Designing an antibody Fv against RimM

The target is RimM, a ribosome maturation factor from Alphaproteobacteria, possibly just one domain of it.

Target sequence: MGPRVRVGVIVGVHGVRGAVRIKSFTEDPADIGFYSPVENEAGSIKYRLKVTGEVKGLVIATLDGIGDRDAAEALKGTELWVARERLPRLAEDEFLYSDLIGLVAEGVDGKRLGIVKAVADYGAGDVLDIKLEPKGDMMVPFTQASVPEVDIAGGRLVVVPPVYAPDENEEKSGGA

Starting design: VH: DVQLQESGPSLVKPSQTLSLTCSVTGDSITSRKWSWIRKFPGNRLEYMGFVYWAVSPYYNPSLKSRISITRDTSKNQYYLDLNSVTTEDTATYYCANRPLKYWGQGTLVTVSA VL: DIVLTQSPATLSVTPGNSVSLSCRASQSVSYFLHWYQQKSHESPRLLIKYASNLMSGIPSRFSGSGSGTDFTLSINSVETEDFGMYFCQQVNYAPRTFGGGTKLEIK

Structure prediction before any mutation:
Amino acid sequence: MGPRVRVGVIVGVHGVRGAVRIKSFTEDPADIGFYSPVENEAGSIKYRLKVTGEVKGLVIATLDGIGDRDAAEALKGTELWVARERLPRLAEDEFLYSDLIGLVAEGVDGKRLGIVKAVADYGAGDVLDIKLEPKGDMMVPFTQASVPEVDIAGGRLVVVPPVYAPDENEEKSGGA
Amino acid sequence: DVQLQESGPSLVKPSQTLSLTCSVTGDSITSRKWSWIRKFPGNRLEYMGFVYWAVSPYYNPSLKSRISITRDTSKNQYYLDLNSVTTEDTATYYCANRPLKYWGQGTLVTVSA
Amino acid sequence: DIVLTQSPATLSVTPGNSVSLSCRASQSVSYFLHWYQQKSHESPRLLIKYASNLMSGIPSRFSGSGSGTDFTLSINSVETEDFGMYFCQQVNYAPRTFGGGTKLEIK
């Protein structure tokens, strides 16, 4: 229906009674329990989870219907998603660098340009490093002007390519 | 346990820059969003902004271009700079994580000639 | 900015009695409202997040309810350590804003 946001990933098992460890992307890692039930990426399965603990940014949670280690192990790698309207409208709280890597970069016309390869901050602000298709790289400041749309749920973002001086190639900028 | 402590001057002259440091122990500065909040005389609270490694810093529009919040991961510290202060910036300044669960003790900064 | 109006501004209560503190938002903030307690010479203390979720270590006599524009903090059987300031905060829209506070004092 509306846009959806990835709020966590099951990264491991915890104990022998079916608990899992979740890398949570919510403001407080434990908030993922507040948004229960959450869905898989396809929206085909709902998980009712209860947070039982937290260790260094990983959330420990139990899931309804998951009562042993083998069942929990089968869930490793499962991405956990919710509808965007269930989250605060504070959009700046939802972007993590790890969520940007792998997104399809599109031009304003919707044409696929490439894939976000890396995100870095070299002291002048955050920069997306985009691997262009069929070849090349493009570095784009991570600003509203240069990246007007980010759709993590749709796996894409829109870029406005930088304007180079007429006599320059599209190679990467050198170091300082 | 996460602990935060503010440090910096208690008195700043008008038109100068107010600079504060928050030292964080018990957690990495890169693991959370880290905020500055101030409390004016008369008990009014204002959320000033935050810093996080994964996004640009957020600043309350009421502070316009006067505010800067930065971090130093090697020292596990983050900082507040507030430029061109006036007596209206006299307040108790707190550092805190988000969702404002862990707070520093607060430091009163008086802006006076 | 979202304005949060807390009422009453001051609430006098005899220990043992129950009270309710009101926070009204100028527009809906869904469930994205927190409550804080601040005693004299102390930092604020997060009591309840997201309208009704009691933080670990907070006595069960505290509870929160409401959504949209109308929120309530309830204290069942007020104890002497409960006196102080109470603030609500909305966290749905930037900038995050606080209410003006309710002072809970001994009658």

The site includes an acidic stretch at Glu27, Asp28 and Asp31, nearby Phe34, and the segment from Leu87 to Tyr97. Binder residues are marked VH or VL and target residues are unmarked, with numbering sequential along each chain. Every structure and outcome here is computed, and none is measured. Each mutant is compared with the incumbent, the best design so far.

Do VH Val55 to Ile, VL Asn53 to Pro and VL Val91 to Phe make the binder less effective? The old residues touch Phe95, touch Phe34, and graze Pro88 and Leu90, respectively. No, it is predicted to be about as effective, and the incumbent stays. In a shifted pose, Ile keeps Phe95, Phe meets Pro88 and Pro nearly loses Phe34, so gains and losses may cancel.

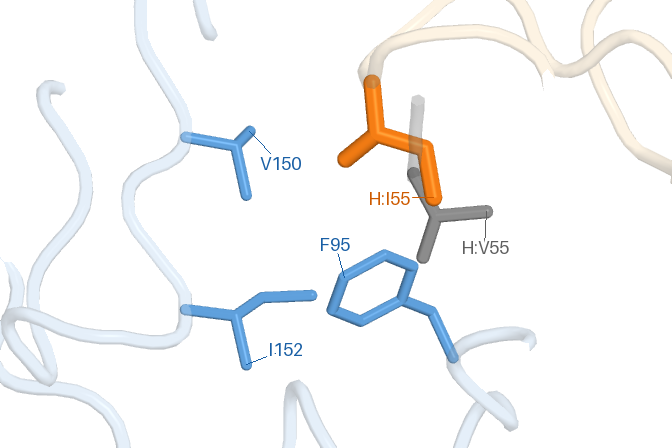
VH Val55 to Ile near Phe95, Val150 and Ile152, with the old side chain gray, the new orange and target residues blue. Dashes in these pictures mark polar contacts in a single prediction; the text goes by what most predictions agree on, which may be fewer bonds.

Does VL Arg96 to Asn bring stronger binding? The arginine forms a salt bridge with Glu27 and rests against Leu90. No, predicted binding weakens. The mutant cannot be placed reliably, probably because short, neutral Asn lacks the reach and charge suited to this acidic surface.

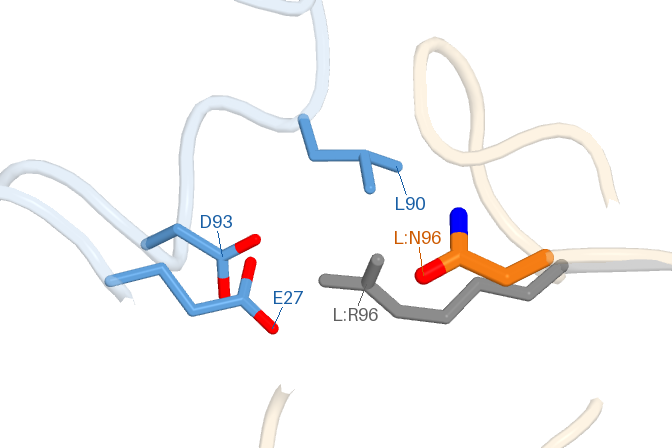
VL Arg96 to Asn near Glu27, Leu90 and Asp93.

Does a mutant with VH Ala54 to Val, VL Asn92 to Leu and VL Arg96 to Gln retain less affinity? Ala touches Tyr97, Asn hydrogen-bonds to the backbone of Arg89 and Leu90, and Arg pairs with Glu27. Yes, far less is predicted. No convincing pose emerges. Losing the arginine again is a likely cause, though the other mutations may contribute.

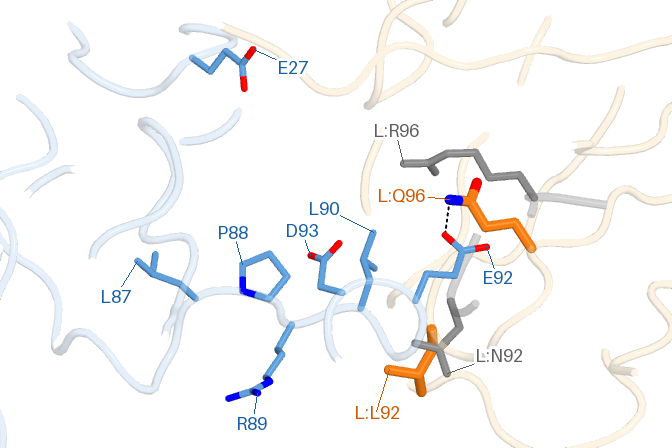
VL Asn92 to Leu and VL Arg96 to Gln near Glu27, Arg89 and Leu90.

Do VH Val55 to Trp, VH Arg98 to Lys and VL Asn92 to Asp make the binder less effective? Val touches Phe95, Arg pairs with Glu27, and Asn holds the backbone of Arg89 and Leu90. No, it is predicted to be more effective and becomes the incumbent. Trp spreads across Phe95, Leu96, Leu100 and Phe142, while Lys pairs with both Glu27 and Asp93. Asp keeps the backbone bonds and adds a salt bridge to Arg89. Wider hydrophobic cover and better charge pairing could both help.

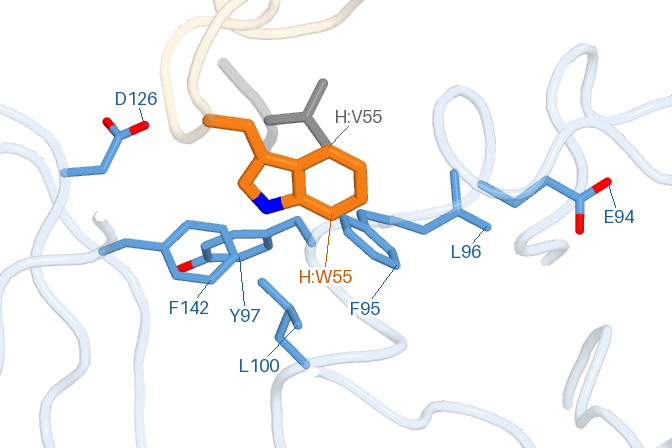
VH Val55 to Trp near Phe95, Leu96, Leu100 and Phe142.

Does VL Ala94 to Val strengthen binding? The alanine only brushes Leu90 and Glu92. No, predicted binding roughly matches the incumbent's, which stays. The pose shifts and Val meets Leu90 and Asp93, but this extra packing apparently adds little.

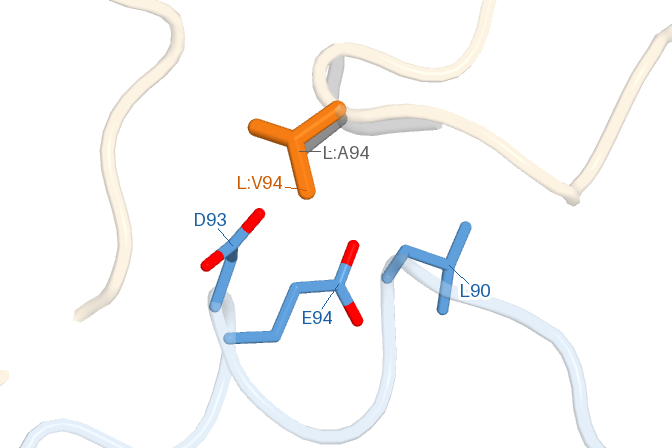
VL Ala94 to Val near Leu90, Asp93 and Glu94.

Does a mutant with VH Lys33 to Pro, VL Lys49 to His and VL Asp92 to Gly retain less affinity? The first lysine grazes Asp93, the second pairs with Asp28 and Asp31 and touches Phe34, and the aspartate holds Arg89 and Leu90. Yes, the prediction is much less. There is no dependable pose. Removing several salt bridges at once is a plausible cause, but no single mutation can be blamed.

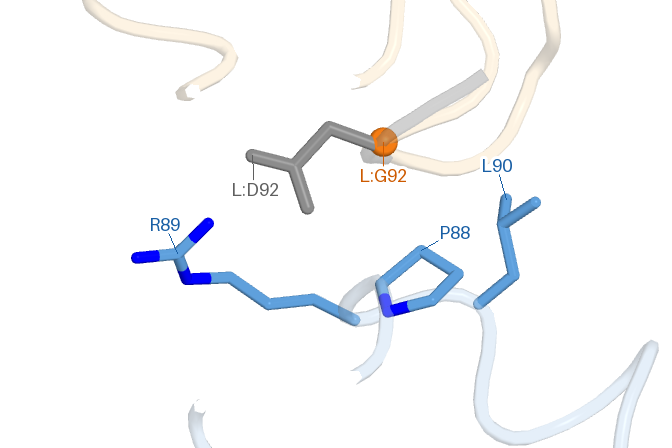
VL Asp92 to Gly near Pro88, Arg89 and Leu90.

Do VH Ser56 to Ile, VH Pro99 to His and VL Arg96 to His make the binder less effective? Ser has no lasting contact, Pro lies against Glu27 and Asp28, and Arg meets Glu27 and Leu90. Yes, it is predicted to be far less effective. Its placement is uncertain, as with the earlier replacements of VL Arg96. Mostly uncharged His is probably a poor substitute, although the other mutations may also hurt.

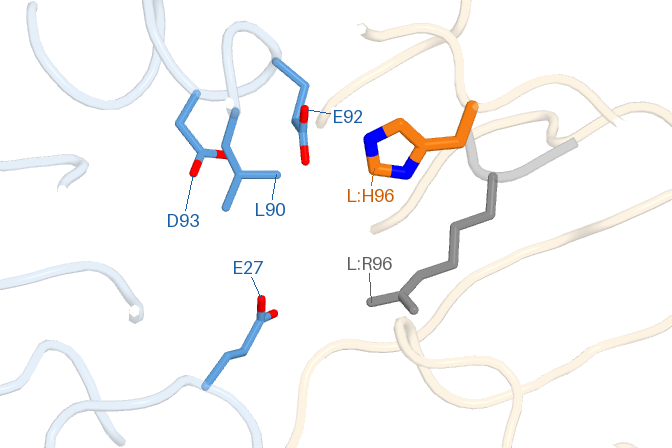
VL Arg96 to His near Glu27, Leu90 and Asp93.

Do VH Lys33 to Glu, VL Asn53 to Leu and VL Tyr93 to Ala bring stronger binding? Lys grazes Asp93, Asn touches Phe34, and Tyr both packs against and hydrogen-bonds to Arg89. No, predicted binding weakens. In a shifted pose Leu keeps Phe34, but Glu sits near the like-charged Glu27 and Ala scarcely reaches Arg89. Repulsion and the missing ring are both likely costs.

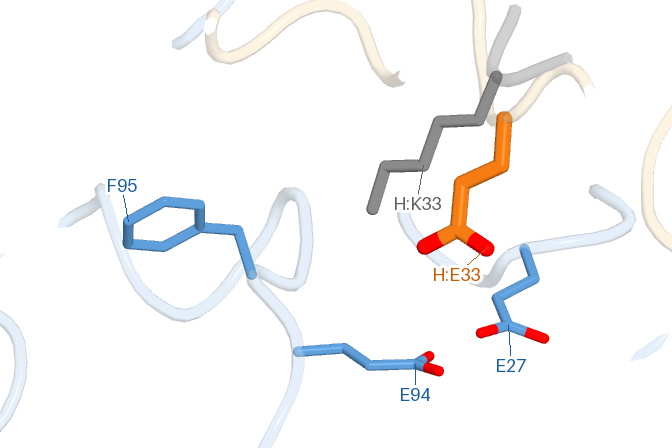
VH Lys33 to Glu near Glu27, Glu94 and Phe95.

Does the VH Tyr52 to Leu mutant retain less affinity? In the incumbent, this tyrosine has no consistent target contact. No, predicted affinity is about the same, and the mutation is set aside. Leu only skims Leu96, suggesting that the position matters little in this pose.

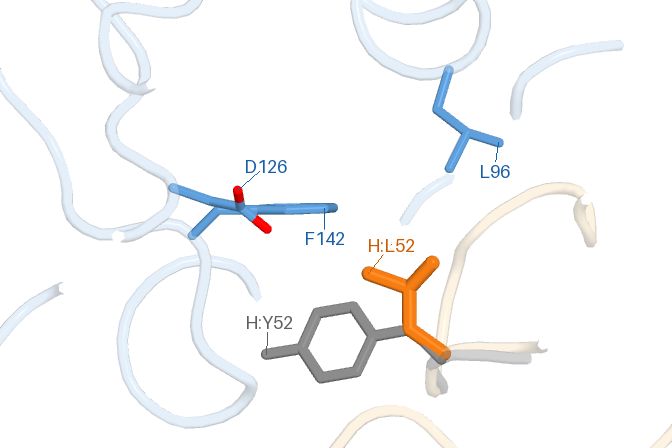
VH Tyr52 to Leu near Leu96, Asp126 and Phe142.

Do VH Trp55 to Ile, VL Asn53 to Pro and VL Asp92 to Asn make the binder less effective? Trp covers Phe95, Leu96, Leu100 and Phe142, Asn touches Phe34, and Asp holds Arg89 and Leu90. No, it is predicted to be about equally effective, and the incumbent stays. Ile keeps Phe95 and Phe142, and Pro grazes Phe34. The new Asn loses the salt bridge but keeps the backbone bonds, so neither that bridge nor the large ring seems essential.

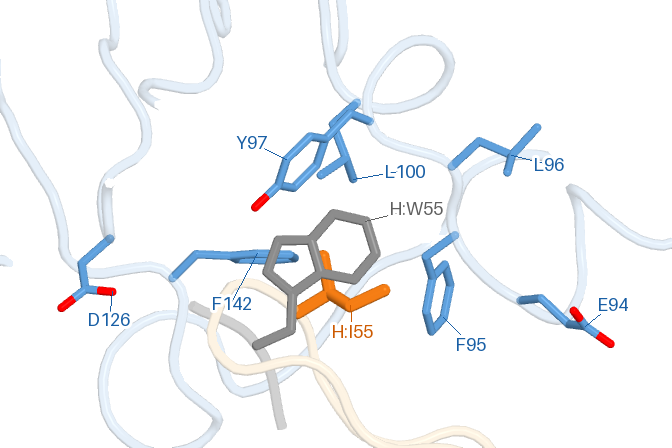
VH Trp55 to Ile near Phe95, Leu96, Leu100 and Phe142.

Do VH Pro99 to Ser, VL Val91 to Phe and VL Ala94 to Asn bring stronger binding? Pro lies against Glu27 and Asp28, while Val and Ala only brush the area around Leu90. Yes, stronger binding is predicted, and this mutant becomes the incumbent. Ser hydrogen-bonds to Asp28, Phe meets Pro88 and Asn meets Leu90. The pose shifts, bringing VH Trp53 onto Phe142, Thr143 and Val147, while VH Trp55 leaves Phe142 and VL Arg96 leaves Glu27. The gain may come from this overall refitting, since the same Phe brought no net benefit in an earlier combination.

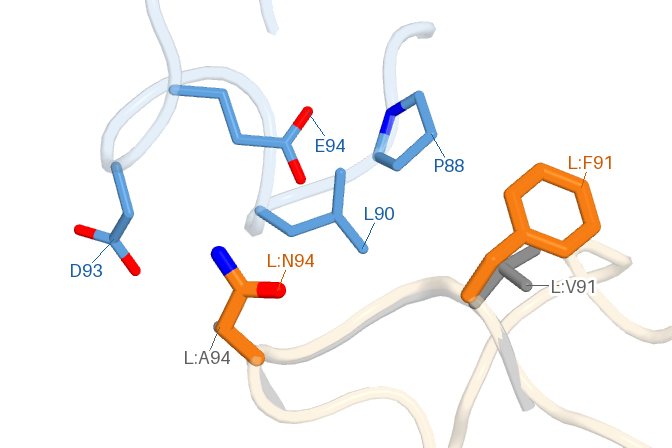
VL Ala94 to Asn and VL Val91 to Phe near Pro88, Leu90 and Glu94.

Does a mutant with VL Phe32 to Tyr, VL Phe91 to Tyr and VL Asn94 to Pro retain less affinity? The old residues touch Leu87 and Pro88, Pro88 alone, and Leu90, respectively. Yes, far less is predicted. VL Tyr32 gains hydrogen bonds to the backbone from Glu85 to Leu87, and Pro meets Arg89 and Leu90. However, VL Tyr91 hardly reaches Pro88, and VL Asp92 and VL Tyr93 each lose a hydrogen bond to Arg89. The added hydroxyls or rigid proline may unsettle this loop.

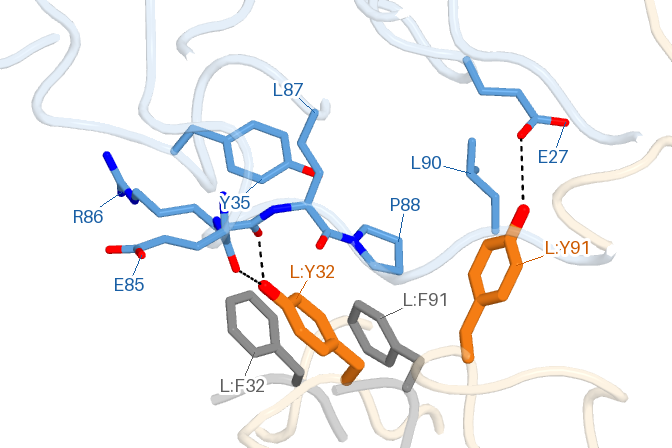
VL Phe32 to Tyr and VL Phe91 to Tyr near Arg86, Leu87 and Pro88.

Do VH Lys33 to Arg, VH Ala54 to Pro and VL Tyr50 to Leu make the binder less effective? Lys hydrogen-bonds to the Phe95 backbone, and Ala grazes Phe142 and Val150. Tyr hydrogen-bonds to Asp31 and Tyr35 while packing against both and Phe34. Yes, it is predicted to be less effective. Pro sits more closely on Phe142 and Val150, but Arg makes only glancing contacts and Leu keeps only Phe34. VH Ser99 also lets go of Asp28. The lost hydrogen bonds probably outweigh the new packing.

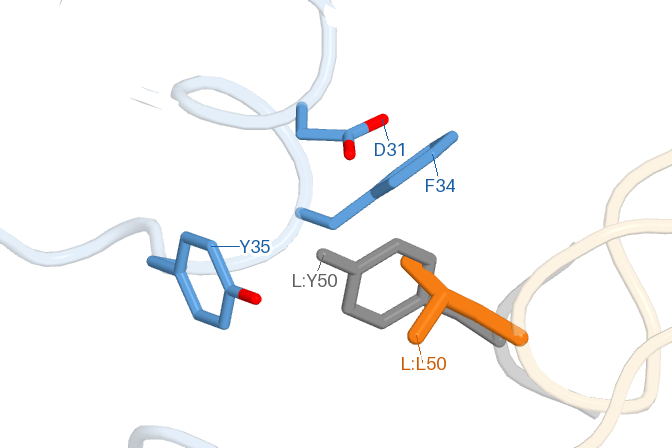
VL Tyr50 to Leu near Asp31, Phe34 and Tyr35.

Do VH Trp53 to Leu, VH Trp55 to Ile and VL Asn94 to Val bring stronger binding? The first tryptophan covers Phe142 to Gln144 and Val147, the second grazes Val150, and Asn touches Leu90. No, predicted binding roughly matches the incumbent's, which stays. The pose shifts, with Leu meeting Leu96, Tyr97 and Asp126, Ile taking Phe142, and Val keeping Leu90. This surface seems to accept several hydrophobic arrangements.

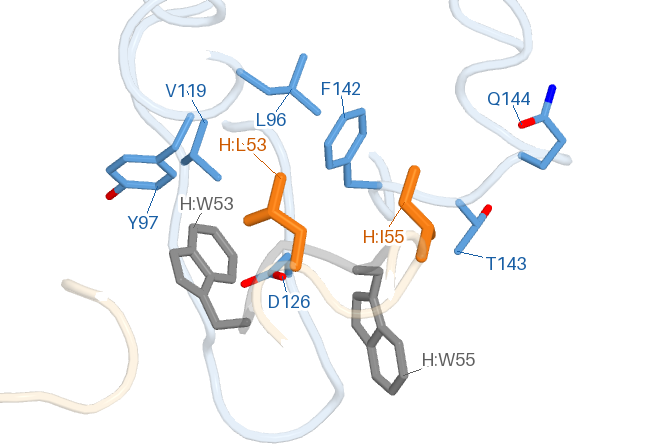
VH Trp53 to Leu and VH Trp55 to Ile near Leu96, Tyr97 and Phe142.

Does the VH Thr30 to Glu mutant retain less affinity? The threonine has no lasting contact with the target. No, it is predicted to hold more and becomes the incumbent. Glu lies against Thr143 and hydrogen-bonds to the Gln144 backbone. Its longer side chain probably extends the interface to a backbone NH that Thr could not reach.

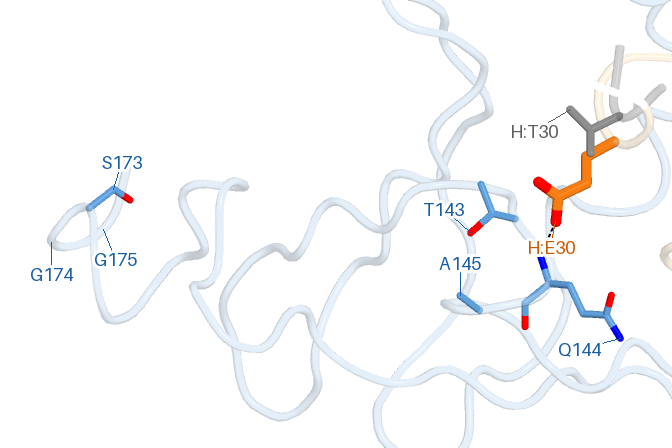
VH Thr30 to Glu near Thr143, Gln144 and Ala145.

This mutant is the best overall, predicted to bind far better than the start, with moderate confidence in its interface. It carries VH Glu30, Trp55, Lys98 and Ser99, along with VL Phe91, Asp92 and Asn94.

Final design: VH: DVQLQESGPSLVKPSQTLSLTCSVTGDSIESRKWSWIRKFPGNRLEYMGFVYWAWSPYYNPSLKSRISITRDTSKNQYYLDLNSVTTEDTATYYCANKSLKYWGQGTLVTVSA VL: DIVLTQSPATLSVTPGNSVSLSCRASQSVSYFLHWYQQKSHESPRLLIKYASNLMSGIPSRFSGSGSGTDFTLSINSVETEDFGMYFCQQFDYNPRTFGGGTKLEIK

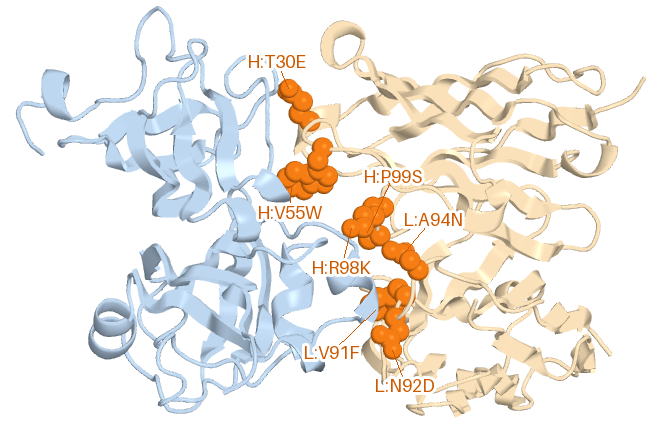
The final complex, with the target pale blue, the binder pale orange and side chains that differ from the start as orange spheres.

The predictions favor positive charge facing the target's acidic residues. In the final design VL Arg96 pairs with Glu94, VH Lys33 with Glu27, VH Lys98 with both, and VL Lys49 with Asp28 and Asp31. They also favor hydrogen-bonding side chains at VL Tyr50 for Asp31 and Tyr35, VL Tyr93 for Arg89, VH Ser99 for Asp28 and VH Glu30 for the Gln144 backbone. Asp or Asn at VL 92 preserves the backbone bonds to Arg89 and Leu90.

Phe at VL 32 and 91 suits the patch around Pro88, while VH 53 and 55 accept aromatic or aliphatic hydrophobic residues. The clearest thing to avoid is replacing VL Arg96 with a neutral residue. Combined mutations also argue, less directly, against an acid near Glu27, losing VL Lys49, Tyr50 or Tyr93, and adding hydroxyls or proline around Pro88 and Leu90.